The target is the molecular chaperone Hsp90 from an Oscillospiraceae bacterium, though the sequence used here may be just one domain of it. The site is mostly helical, with a cluster of phenylalanines bordered by loops and charged residues. The binder is a 121-residue nanobody. All structures and binding effects described here are computed, not measured.

Target sequence: MTAEKKNELVQAVLDAPSACPEFKECAKAYLEANEADKAEKAKILIAEAKEDISPIDGTIEFFASDMGKSFFGEEIAAQKLAHAKEIKAQGALYCDCPGCTAAKALIDNEEEFLA

Starting nanobody: QVQLVESGGGLVQAGDSLRLSCAASGLDFDDAIIGWFRQAPGREREFVASINSDGIPNYGTDSVKGRFAISRDNAKNTMYLQMNSLKPEDTAVYYCAAVDEDSDPPRPFYWGQGTQVTVSS

The predicted pose of the binder on its target:
Amino acid sequence: MTAEKKNELVQAVLDAPSACPEFKECAKAYLEANEADKAEKAKILIAEAKEDISPIDGTIEFFASDMGKSFFGEEIAAQKLAHAKEIKAQGALYCDCPGCTAAKALIDNEEEFLA
Amino acid sequence: QVQLVESGGGLVQAGDSLRLSCAASGLDFDDAIIGWFRQAPGREREFVASINSDGIPNYGTDSVKGRFAISRDNAKNTMYLQMNSLKPEDTAVYYCAAVDEDSDPPRPFYWGQGTQVTVSS
Repeated sequence: MTAEKKNELVQAVLDAPSACPEFKECAKAYLEANEADKAEKAKILIAEAKEDISPIDGTIEFFASDMGKSFFGEEIAAQKLAHAKEIKAQGALYCDCPGCTAAKALIDNEEEFLA
Repeated sequence: QVQLVESGGGLVQAGDSLRLSCAASGLDFDDAIIGWFRQAPGREREFVASINSDGIPNYGTDSVKGRFAISRDNAKNTMYLQMNSLKPEDTAVYYCAAVDEDSDPPRPFYWGQGTQVTVSS
């Protein structure tokens, strides 16, 4: 994997509105690191991506739960639940928000990204 | 780093009022949903109230409606819970919680360390 392709995967994290601050901080640290430090920052970024990505059944469970309905409100929780069920029926294994999409791209390419 | 710091807890008598504060740093407060949970000993954590980025509140059980009021001050990155007509049943550790409104949790939900509210009869 070229350095340009690696940087594109990492930039997708920064461009994702739904990526949490910790995930974005790891992405910034990777992009700003010198060559001697990039390998370590890459490992930290992958670990954060794995911690942050939402399996689709977890997303469904949360928005069906009393916590999800109460904290987000019933209307928004119902919309998010319906969407999660729809993409699961289409074969999705993970939430498809921009943050999870960026996380999945890193995880799926972990071996080449860390090489 | 995201930090949520609660304050305003204490020991009060039934019928008293308390105002809890939650100061937030390290997140985009203006785009967050923020709220309060509470946990009494031996019980599961219970939703109390939340307030979204547009300032629209959502309240838990009917027992807190009309007694508690949630508000936010985006200029100070601070959320408040005004608790009136307190009852011994309101005794719990109160936790501030936050999530980015565009996130599809359950992660990352951010939690404070909690503040104790004790209501004696």

Numbering runs sequentially along each chain, without an antibody scheme. In the starting model, target Phe71 is surrounded by binder Ile33, Phe37, Phe47, Ser50, Ala97, Val99 and Phe109. The binder's CDR3 also covers target Phe62 with Pro105, Pro106 and Phe109. Binder Asp104 forms a salt bridge with target Lys80, and binder Tyr110 hydrogen-bonds to target Glu22. Each step makes changes to the best binder so far, the incumbent.

Step 1, p.Gly35Asn with p.Arg107Tyr, makes predicted binding weaker. Binder Gly35, in CDR1, only grazes target Phe71, and binder Arg107, in CDR3, lies loosely against target Glu51, Asp52 and Ser54. The variant cannot be placed reliably, so its contacts are unknown. It may suffer from losing a positive charge beside two acids, or from gaining a polar amide beside an aromatic ring. The starting design stays.

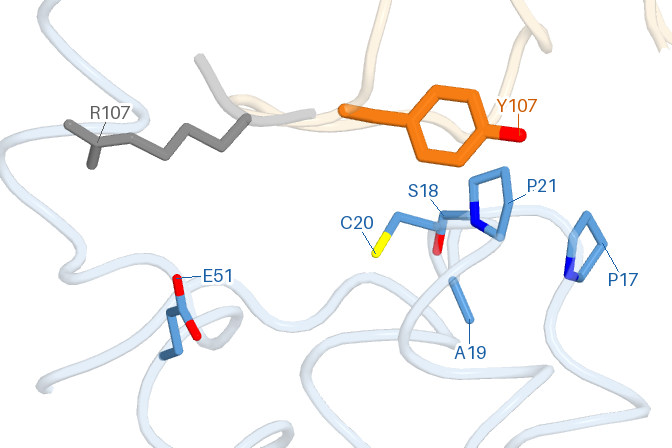
The p.Arg107Tyr change near target Pro17, Ser18, Cys20 and Glu51, with the old side chain gray, the new one orange and target residues blue. Here and below, any dashes link polar atoms that lie close in one sampled model; the discussion ignores those that don't recur across predictions.

Carrying p.Ala32Tyr and p.Val99Ala in step 2, the binder is predicted to hold the target more strongly than the incumbent does. In CDR1, Ala32 has no consistent contact, whereas tyrosine just reaches target Pro21. In CDR3, Ala99 packs against target Phe71 and Phe72 as valine did, while Asp104 loses contact with target Cys97. Alanine may leave the two rings more room, but neither change is tested alone. Both are carried forward.

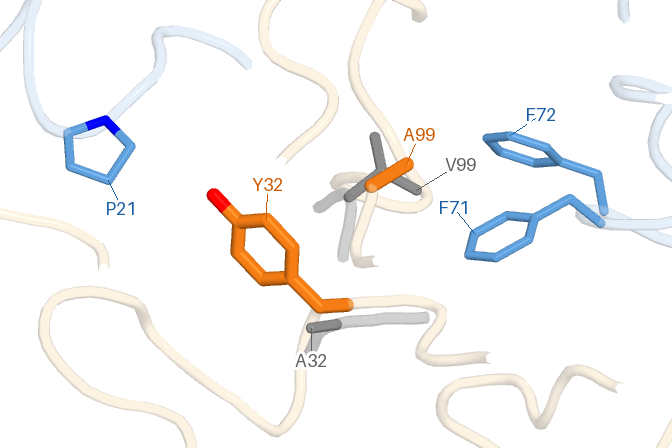
The p.Val99Ala and p.Ala32Tyr changes with target Pro21, Phe71 and Phe72.

In step 3, p.Ser50Leu with p.Tyr110Phe is highly detrimental as far as modelled binding goes. Each change removes a working hydroxyl: binder Ser50, in CDR2, hydrogen-bonds to the backbone of target Phe71, and binder Tyr110 to target Glu22. Neither replacement side chain can make such a bond, and leucine also adds bulk next to target Phe71. That is a plausible cause, though there is no trustworthy pose to check it against. Both changes are dropped.

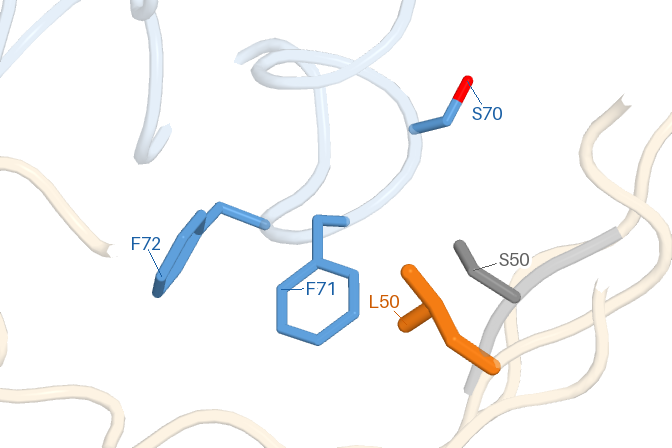
The p.Ser50Leu change beside target Ser70, Phe71 and Phe72.

Step 4, p.Pro106Gln with p.Tyr110Leu, greatly weakens predicted binding. In the incumbent, Pro106 rests against target Phe62, a good pairing of a rigid nonpolar ring with an aromatic one. Glutamine is flexible and polar, and leucine cannot replace the tyrosine's bond to target Glu22. The variant's placement is uncertain, so these explanations rest on the old contacts alone. The incumbent stands.

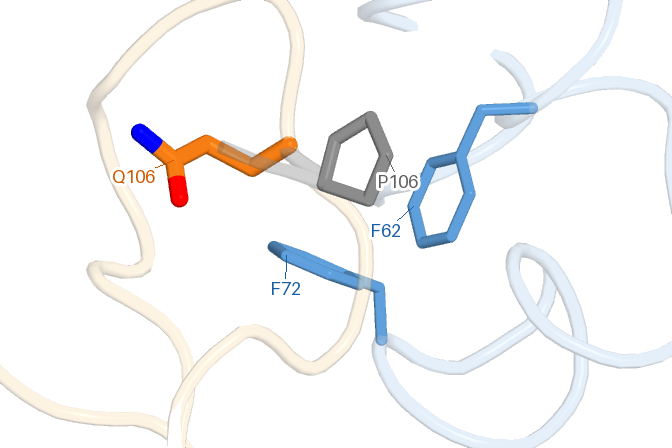
The p.Pro106Gln variant laid onto the earlier design's pose, with target Phe62 and Phe72.

The step 5 variant, p.Ser103Gly with p.Asp104His, is predicted to be a better binder than the incumbent. Binder position 103 trades its packing against target Ser18 for light contact with target Phe62, Phe63 and Phe72. Binder His104 keeps the contact with target Cys95 and adds Ser54.

The neighbours gain too. Binder Asp102 now forms a salt bridge with target Lys80 and lies against target Cys97, and binder Pro105 reaches target Gly58. Glycine's backbone freedom and the histidine ring may together let CDR3 settle more closely. Both changes join the incumbent.

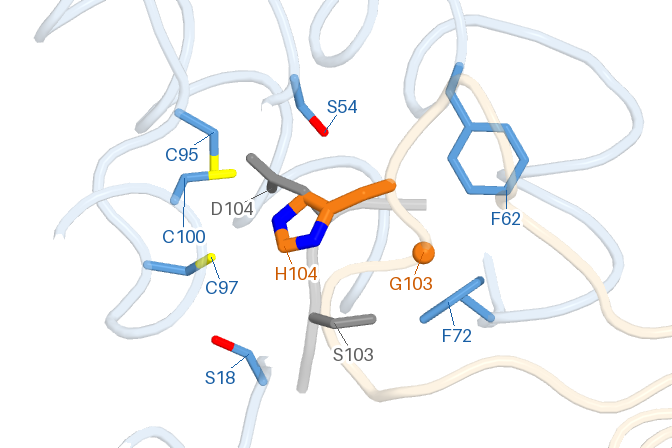
The p.Asp104His and p.Ser103Gly changes among target Ser18, Ser54, Phe62, Phe72, Cys95 and Cys97.

Step 6, p.Gly26Ile with p.Pro105Ile, makes computed binding weaker. Binder position 26, in CDR1, loses a faint contact with target Pro21. Binder Pro105 sits against target Gly58, Thr59 and Phe62, with a hydrogen bond from its backbone to target Ser54. Isoleucine keeps all of these except Thr59. The contact losses are modest, so proline's restraint on the loop may also matter. Neither change is kept.

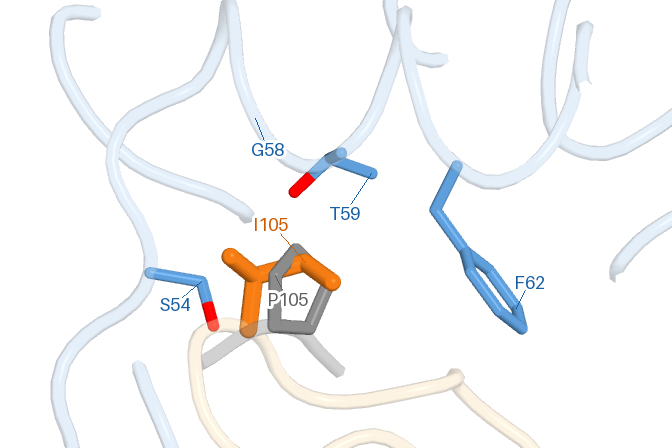
The p.Pro105Ile change with target Ser54, Gly58, Thr59 and Phe62.

Carrying p.Gly35Ile and p.Phe109Tyr in step 7, the binder is expected to form a much weaker interaction than the incumbent. Binder Phe109 nestles among target Phe62, Met67 and Phe71, an oily setting where an added hydroxyl could be buried without a partner. Isoleucine at binder position 35 could also crowd target Phe71. No dependable pose emerges to test either idea, and the incumbent stays.

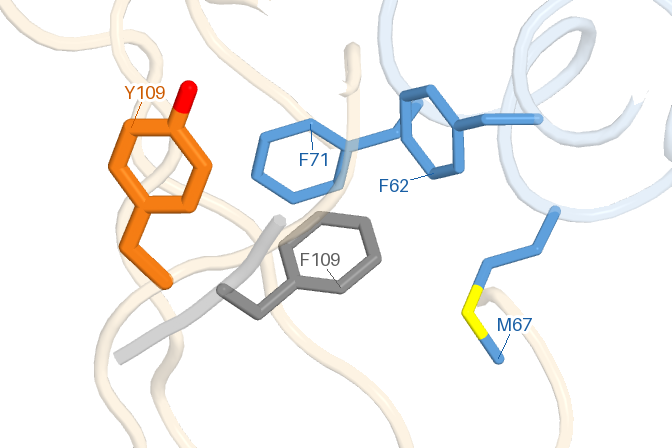
The p.Phe109Tyr variant laid onto the earlier design's pose, with target Phe62, Met67 and Phe71.

In step 8, p.Ser50Ala with p.Pro106Thr is detrimental to predicted binding. Binder Ala50 still touches target Phe71 but cannot hydrogen-bond to its backbone. Binder Pro106, which in this incumbent only skims target Glu51, Asp52 and Ile53, becomes a threonine that bonds to the Asp52 backbone. Meanwhile binder Asp102 loses target Lys80 and Cys97, and binder Pro105 loses its bond to target Ser54. The new bond apparently does not cover those losses, and the pair is discarded.

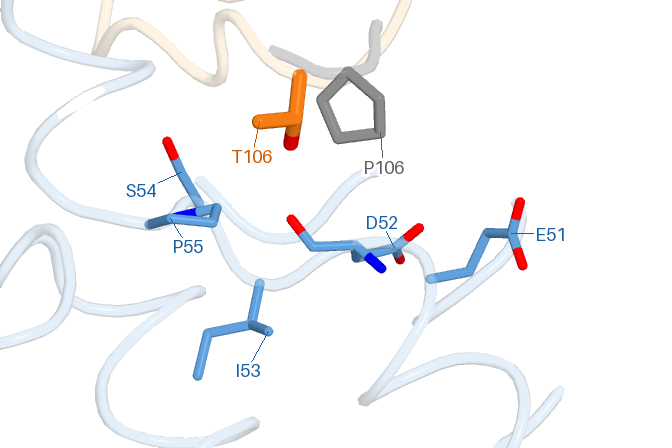
The p.Pro106Thr change beside target Glu51, Asp52, Ile53, Ser54 and Pro55.

Step 9, p.Leu27His with p.Ile34Val, sharply weakens modelled binding. Both changes lie in CDR1. Histidine makes fuller contact with target Pro21 than leucine did, and valine brushes target Phe71 just as isoleucine did. The only clear loss is the backbone bond from binder Pro105 to target Ser54, so the contacts do not readily explain so large a drop. The incumbent is unchanged.

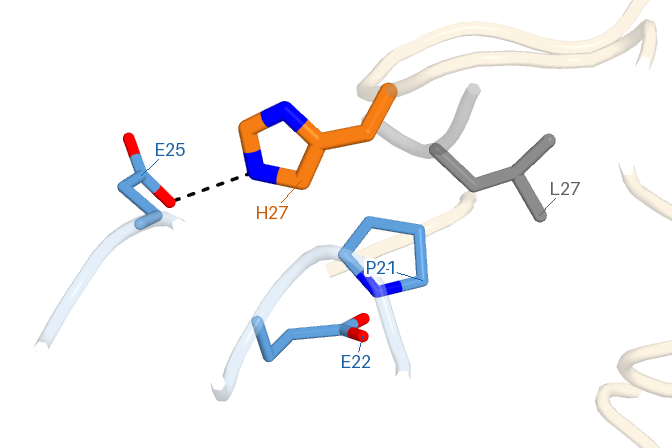
The p.Leu27His change with target Pro21, Glu22 and Glu25, the old binder laid onto the new pose.

The step 10 variant, p.Pro108Ile with p.Tyr110Gly, is computed to be a worse binder than the incumbent. Binder Ile108 extends the proline's contact with target Phe62 to Met67 and Phe71, while binder Gly110 gives up target Glu22. Binder Gln1 and Asp102 gain backbone hydrogen bonds to target Glu25 and Lys80, respectively. However, binder Pro105 loses its hold on target Ser54 and Gly58, and Asp102 leaves target Cys97. The added contacts seem not to compensate, so neither change survives.

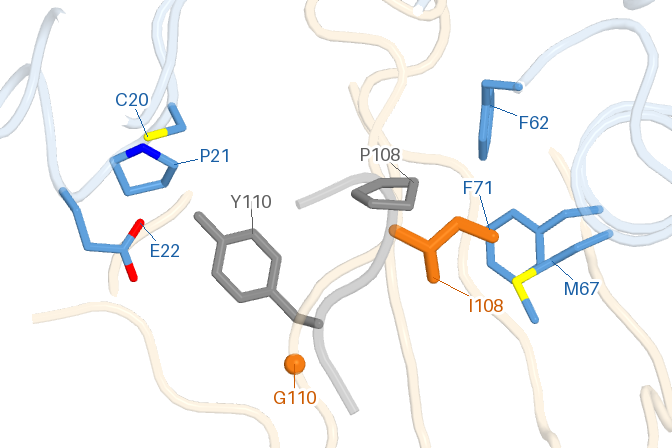
The p.Pro108Ile and p.Tyr110Gly changes with target Pro21, Glu22, Phe62, Met67 and Phe71.

Step 11, p.Gly35Leu with p.Pro105Gly, makes binding weaker in the model. Binder Leu35 now presses against target Phe71, but binder Gly105 retains only a trace of contact with target Phe62. The pose shifts: binder Ser50 stops packing against target Phe71 and gains a bond to the backbone of target Ser70, binder Val2 leaves target Pro21, and the salt bridge to target Lys80 breaks. Added bulk in one place and a looser loop in another may both displace the binder. The incumbent remains.

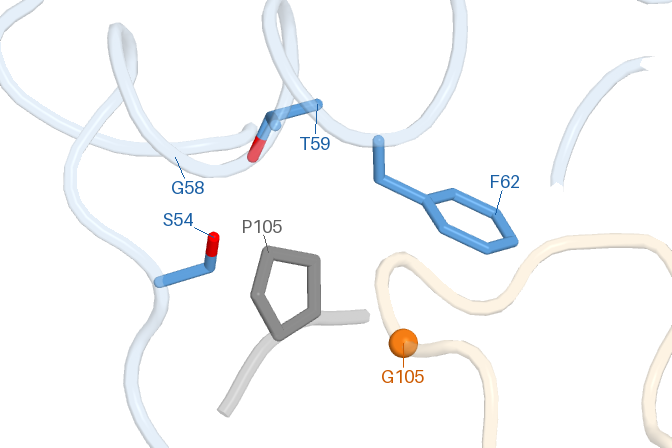
The p.Pro105Gly change with target Ser54, Gly58, Thr59 and Phe62.

Carrying p.Leu27Pro and p.Ile34Arg in step 12, the binder has a weaker predicted interaction than the incumbent. Proline loses the slight contact with target Pro21, and arginine remains at the fringe of target Phe71. Binder Tyr110 picks up target Pro21, but CDR3 loses its bond to target Ser54 and packing against target Gly58 and Cys97. These CDR1 changes may act indirectly, by disturbing the support for CDR3. Both are dropped.

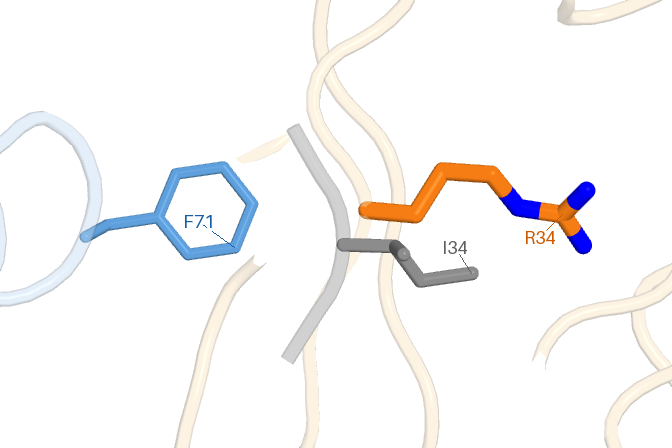
The p.Ile34Arg change near target Phe71.

In step 13, p.Pro105Glu with p.Tyr110Phe is strongly detrimental to computed binding. Binder Glu105 merely grazes target Ser54, without the proline's packing or backbone bond. Binder Phe110 has no bond to target Glu22 and only skims target Pro21, and binder Pro108 comes off target Phe62. A flexible, charged side chain probably suits the proline's site poorly, although the missing hydroxyl may share the blame. The incumbent stands.

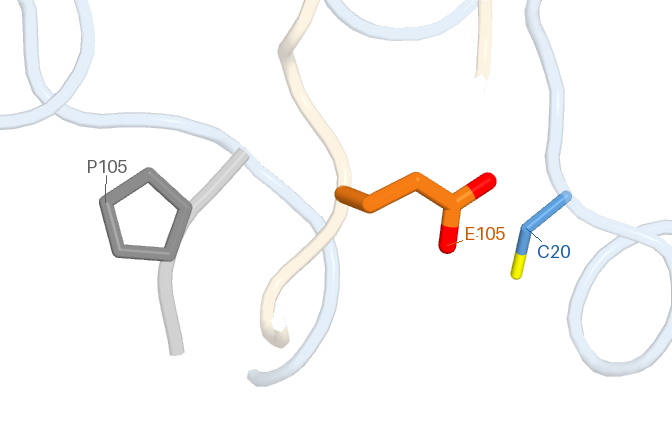
The p.Pro105Glu change with target Cys20, the old binder laid onto the new pose.

Step 14, p.Gly103Arg with p.Phe109Val, is predicted to weaken binding severely. Binder Val109 makes no lasting contact where phenylalanine spanned target Phe62, Met67 and Phe71, presumably because it is too short. Binder Arg103 sits loosely by target Ser18, Cys20 and Asp52 instead of the phenylalanines that glycine approached. Binder Trp111 gains contact with target Met67, while binder Asp102 loses target Cys97. Neither change is retained.

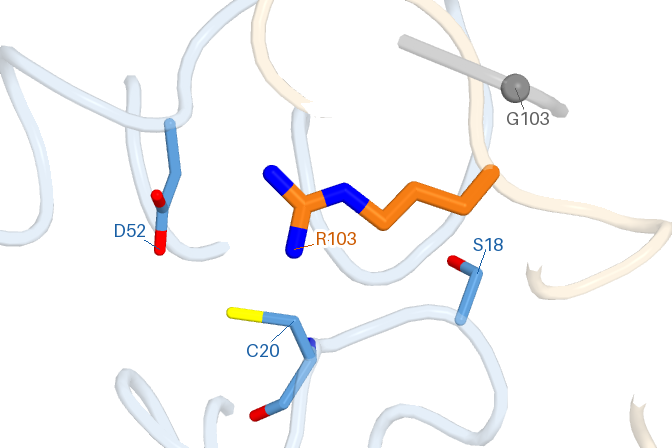
The p.Gly103Arg change with target Ser18, Cys20 and Asp52, the old binder laid onto the new pose.

The step 15 variant, p.Gly103Ala with p.Pro105Ser, is expected to be a worse binder than the incumbent. Both new residues make only glancing contacts, and serine does not keep the backbone bond to target Ser54. Binder Pro106 takes over from Pro108 on target Phe62, and binder Asp102 loses target Lys80 and Cys97. Even small side chains here appear able to rearrange the loop. The incumbent stays.

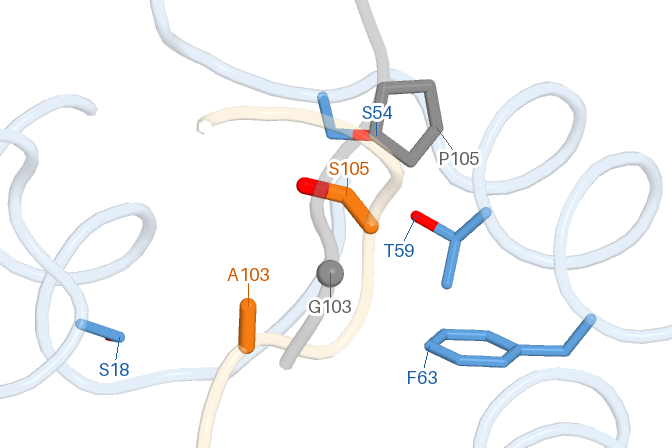
The p.Pro105Ser and p.Gly103Ala changes with target Ser18, Ser54, Thr59 and Phe63, the old binder laid onto the new pose.

Step 16, p.Pro108Met with p.Tyr110Ala, makes predicted binding weaker. Methionine keeps target Phe62 and adds Phe72, but alanine cannot bond to target Glu22. Binder Asp100 gains target Pro17, while binder Phe109 loses target Phe62, binder Pro105 loses target Gly58, and binder Asn58 loses its bond to the backbone of target Ser70. As in step 10, a larger hydrophobic residue at binder position 108 does not rescue a design lacking Tyr110, and the pair is set aside.

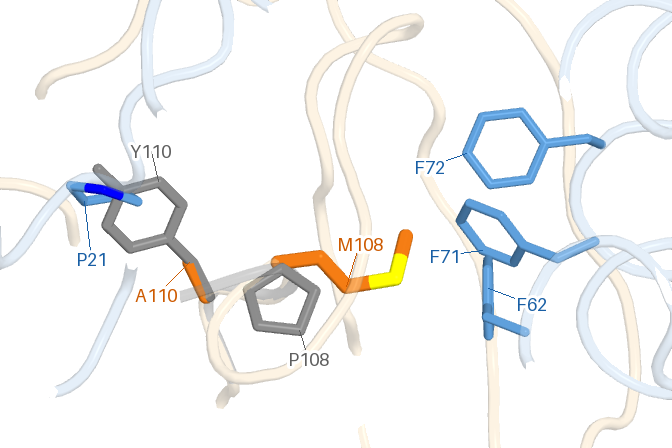
The p.Pro108Met and p.Tyr110Ala changes with target Pro21, Phe62, Phe71 and Phe72, the old binder laid onto the new pose.

Carrying p.Ile33Val and p.Pro57Thr in step 17, the binder is predicted to interact more strongly than the incumbent. In CDR1, Val33 keeps the packing against target Phe71 and Phe72 with one carbon fewer. Binder position 57, in CDR2, has no stable target contact before or after, and its neighbour Asn58 loses the bond to target Ser70. The contacts do not explain the gain, though an easier fit around the rings or a more relaxed CDR2 is possible. Both changes are kept.

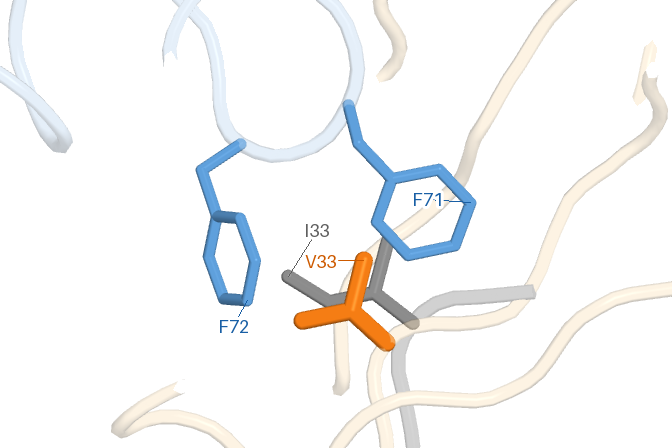
The p.Ile33Val change against target Phe71 and Phe72.

The best design overall therefore carries p.Ala32Tyr, p.Ile33Val, p.Pro57Thr, p.Val99Ala, p.Ser103Gly and p.Asp104His. It is predicted to bind far better than the starting nanobody, with moderate confidence in the modelled interface.

Final nanobody: QVQLVESGGGLVQAGDSLRLSCAASGLDFDDYVIGWFRQAPGREREFVASINSDGITNYGTDSVKGRFAISRDNAKNTMYLQMNSLKPEDTAVYYCAAADEDGHPPRPFYWGQGTQVTVSS

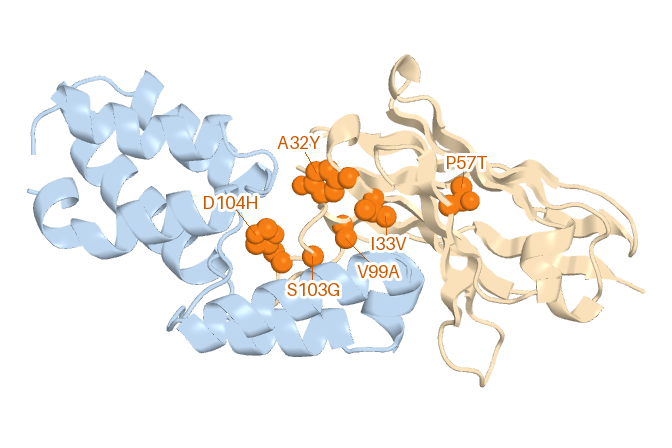
The whole final complex, with the target pale blue, the binder pale orange and side chains that differ from the start as orange spheres.

For this target, the predictions favor a mostly nonpolar cradle around its Phe71 and Phe72. The binder supplies aromatic Phe37, Phe47 and Phe109 alongside compact Val33, Ala97 and Ala99, with Gly35 leaving room. Its Phe109 and Pro108 cover target Phe62. In CDR3, the favored combination is flexible Gly103, His104 beside target Ser18 and Cys97, and rigid Pro105 against target Ser54, Gly58 and Thr59.

Around that core, the predictions favor hydroxyls at binder Ser50 and Tyr110, for the target's Phe71 backbone and Glu22. The final model also has salt bridges from binder Asp28, Asp102 and Arg107 to target Lys24, Lys80 and Asp52, respectively.

On the binder, the predictions argue against replacing Pro105 or Phe109, removing either hydroxyl, enlarging Gly35 or Gly103, or assuming that Leu27 and Ile34 are free to vary because they hardly meet the target. Every change was tested in a pair, so the best-supported warnings are those that recur with different partners, above all at Pro105 and Tyr110.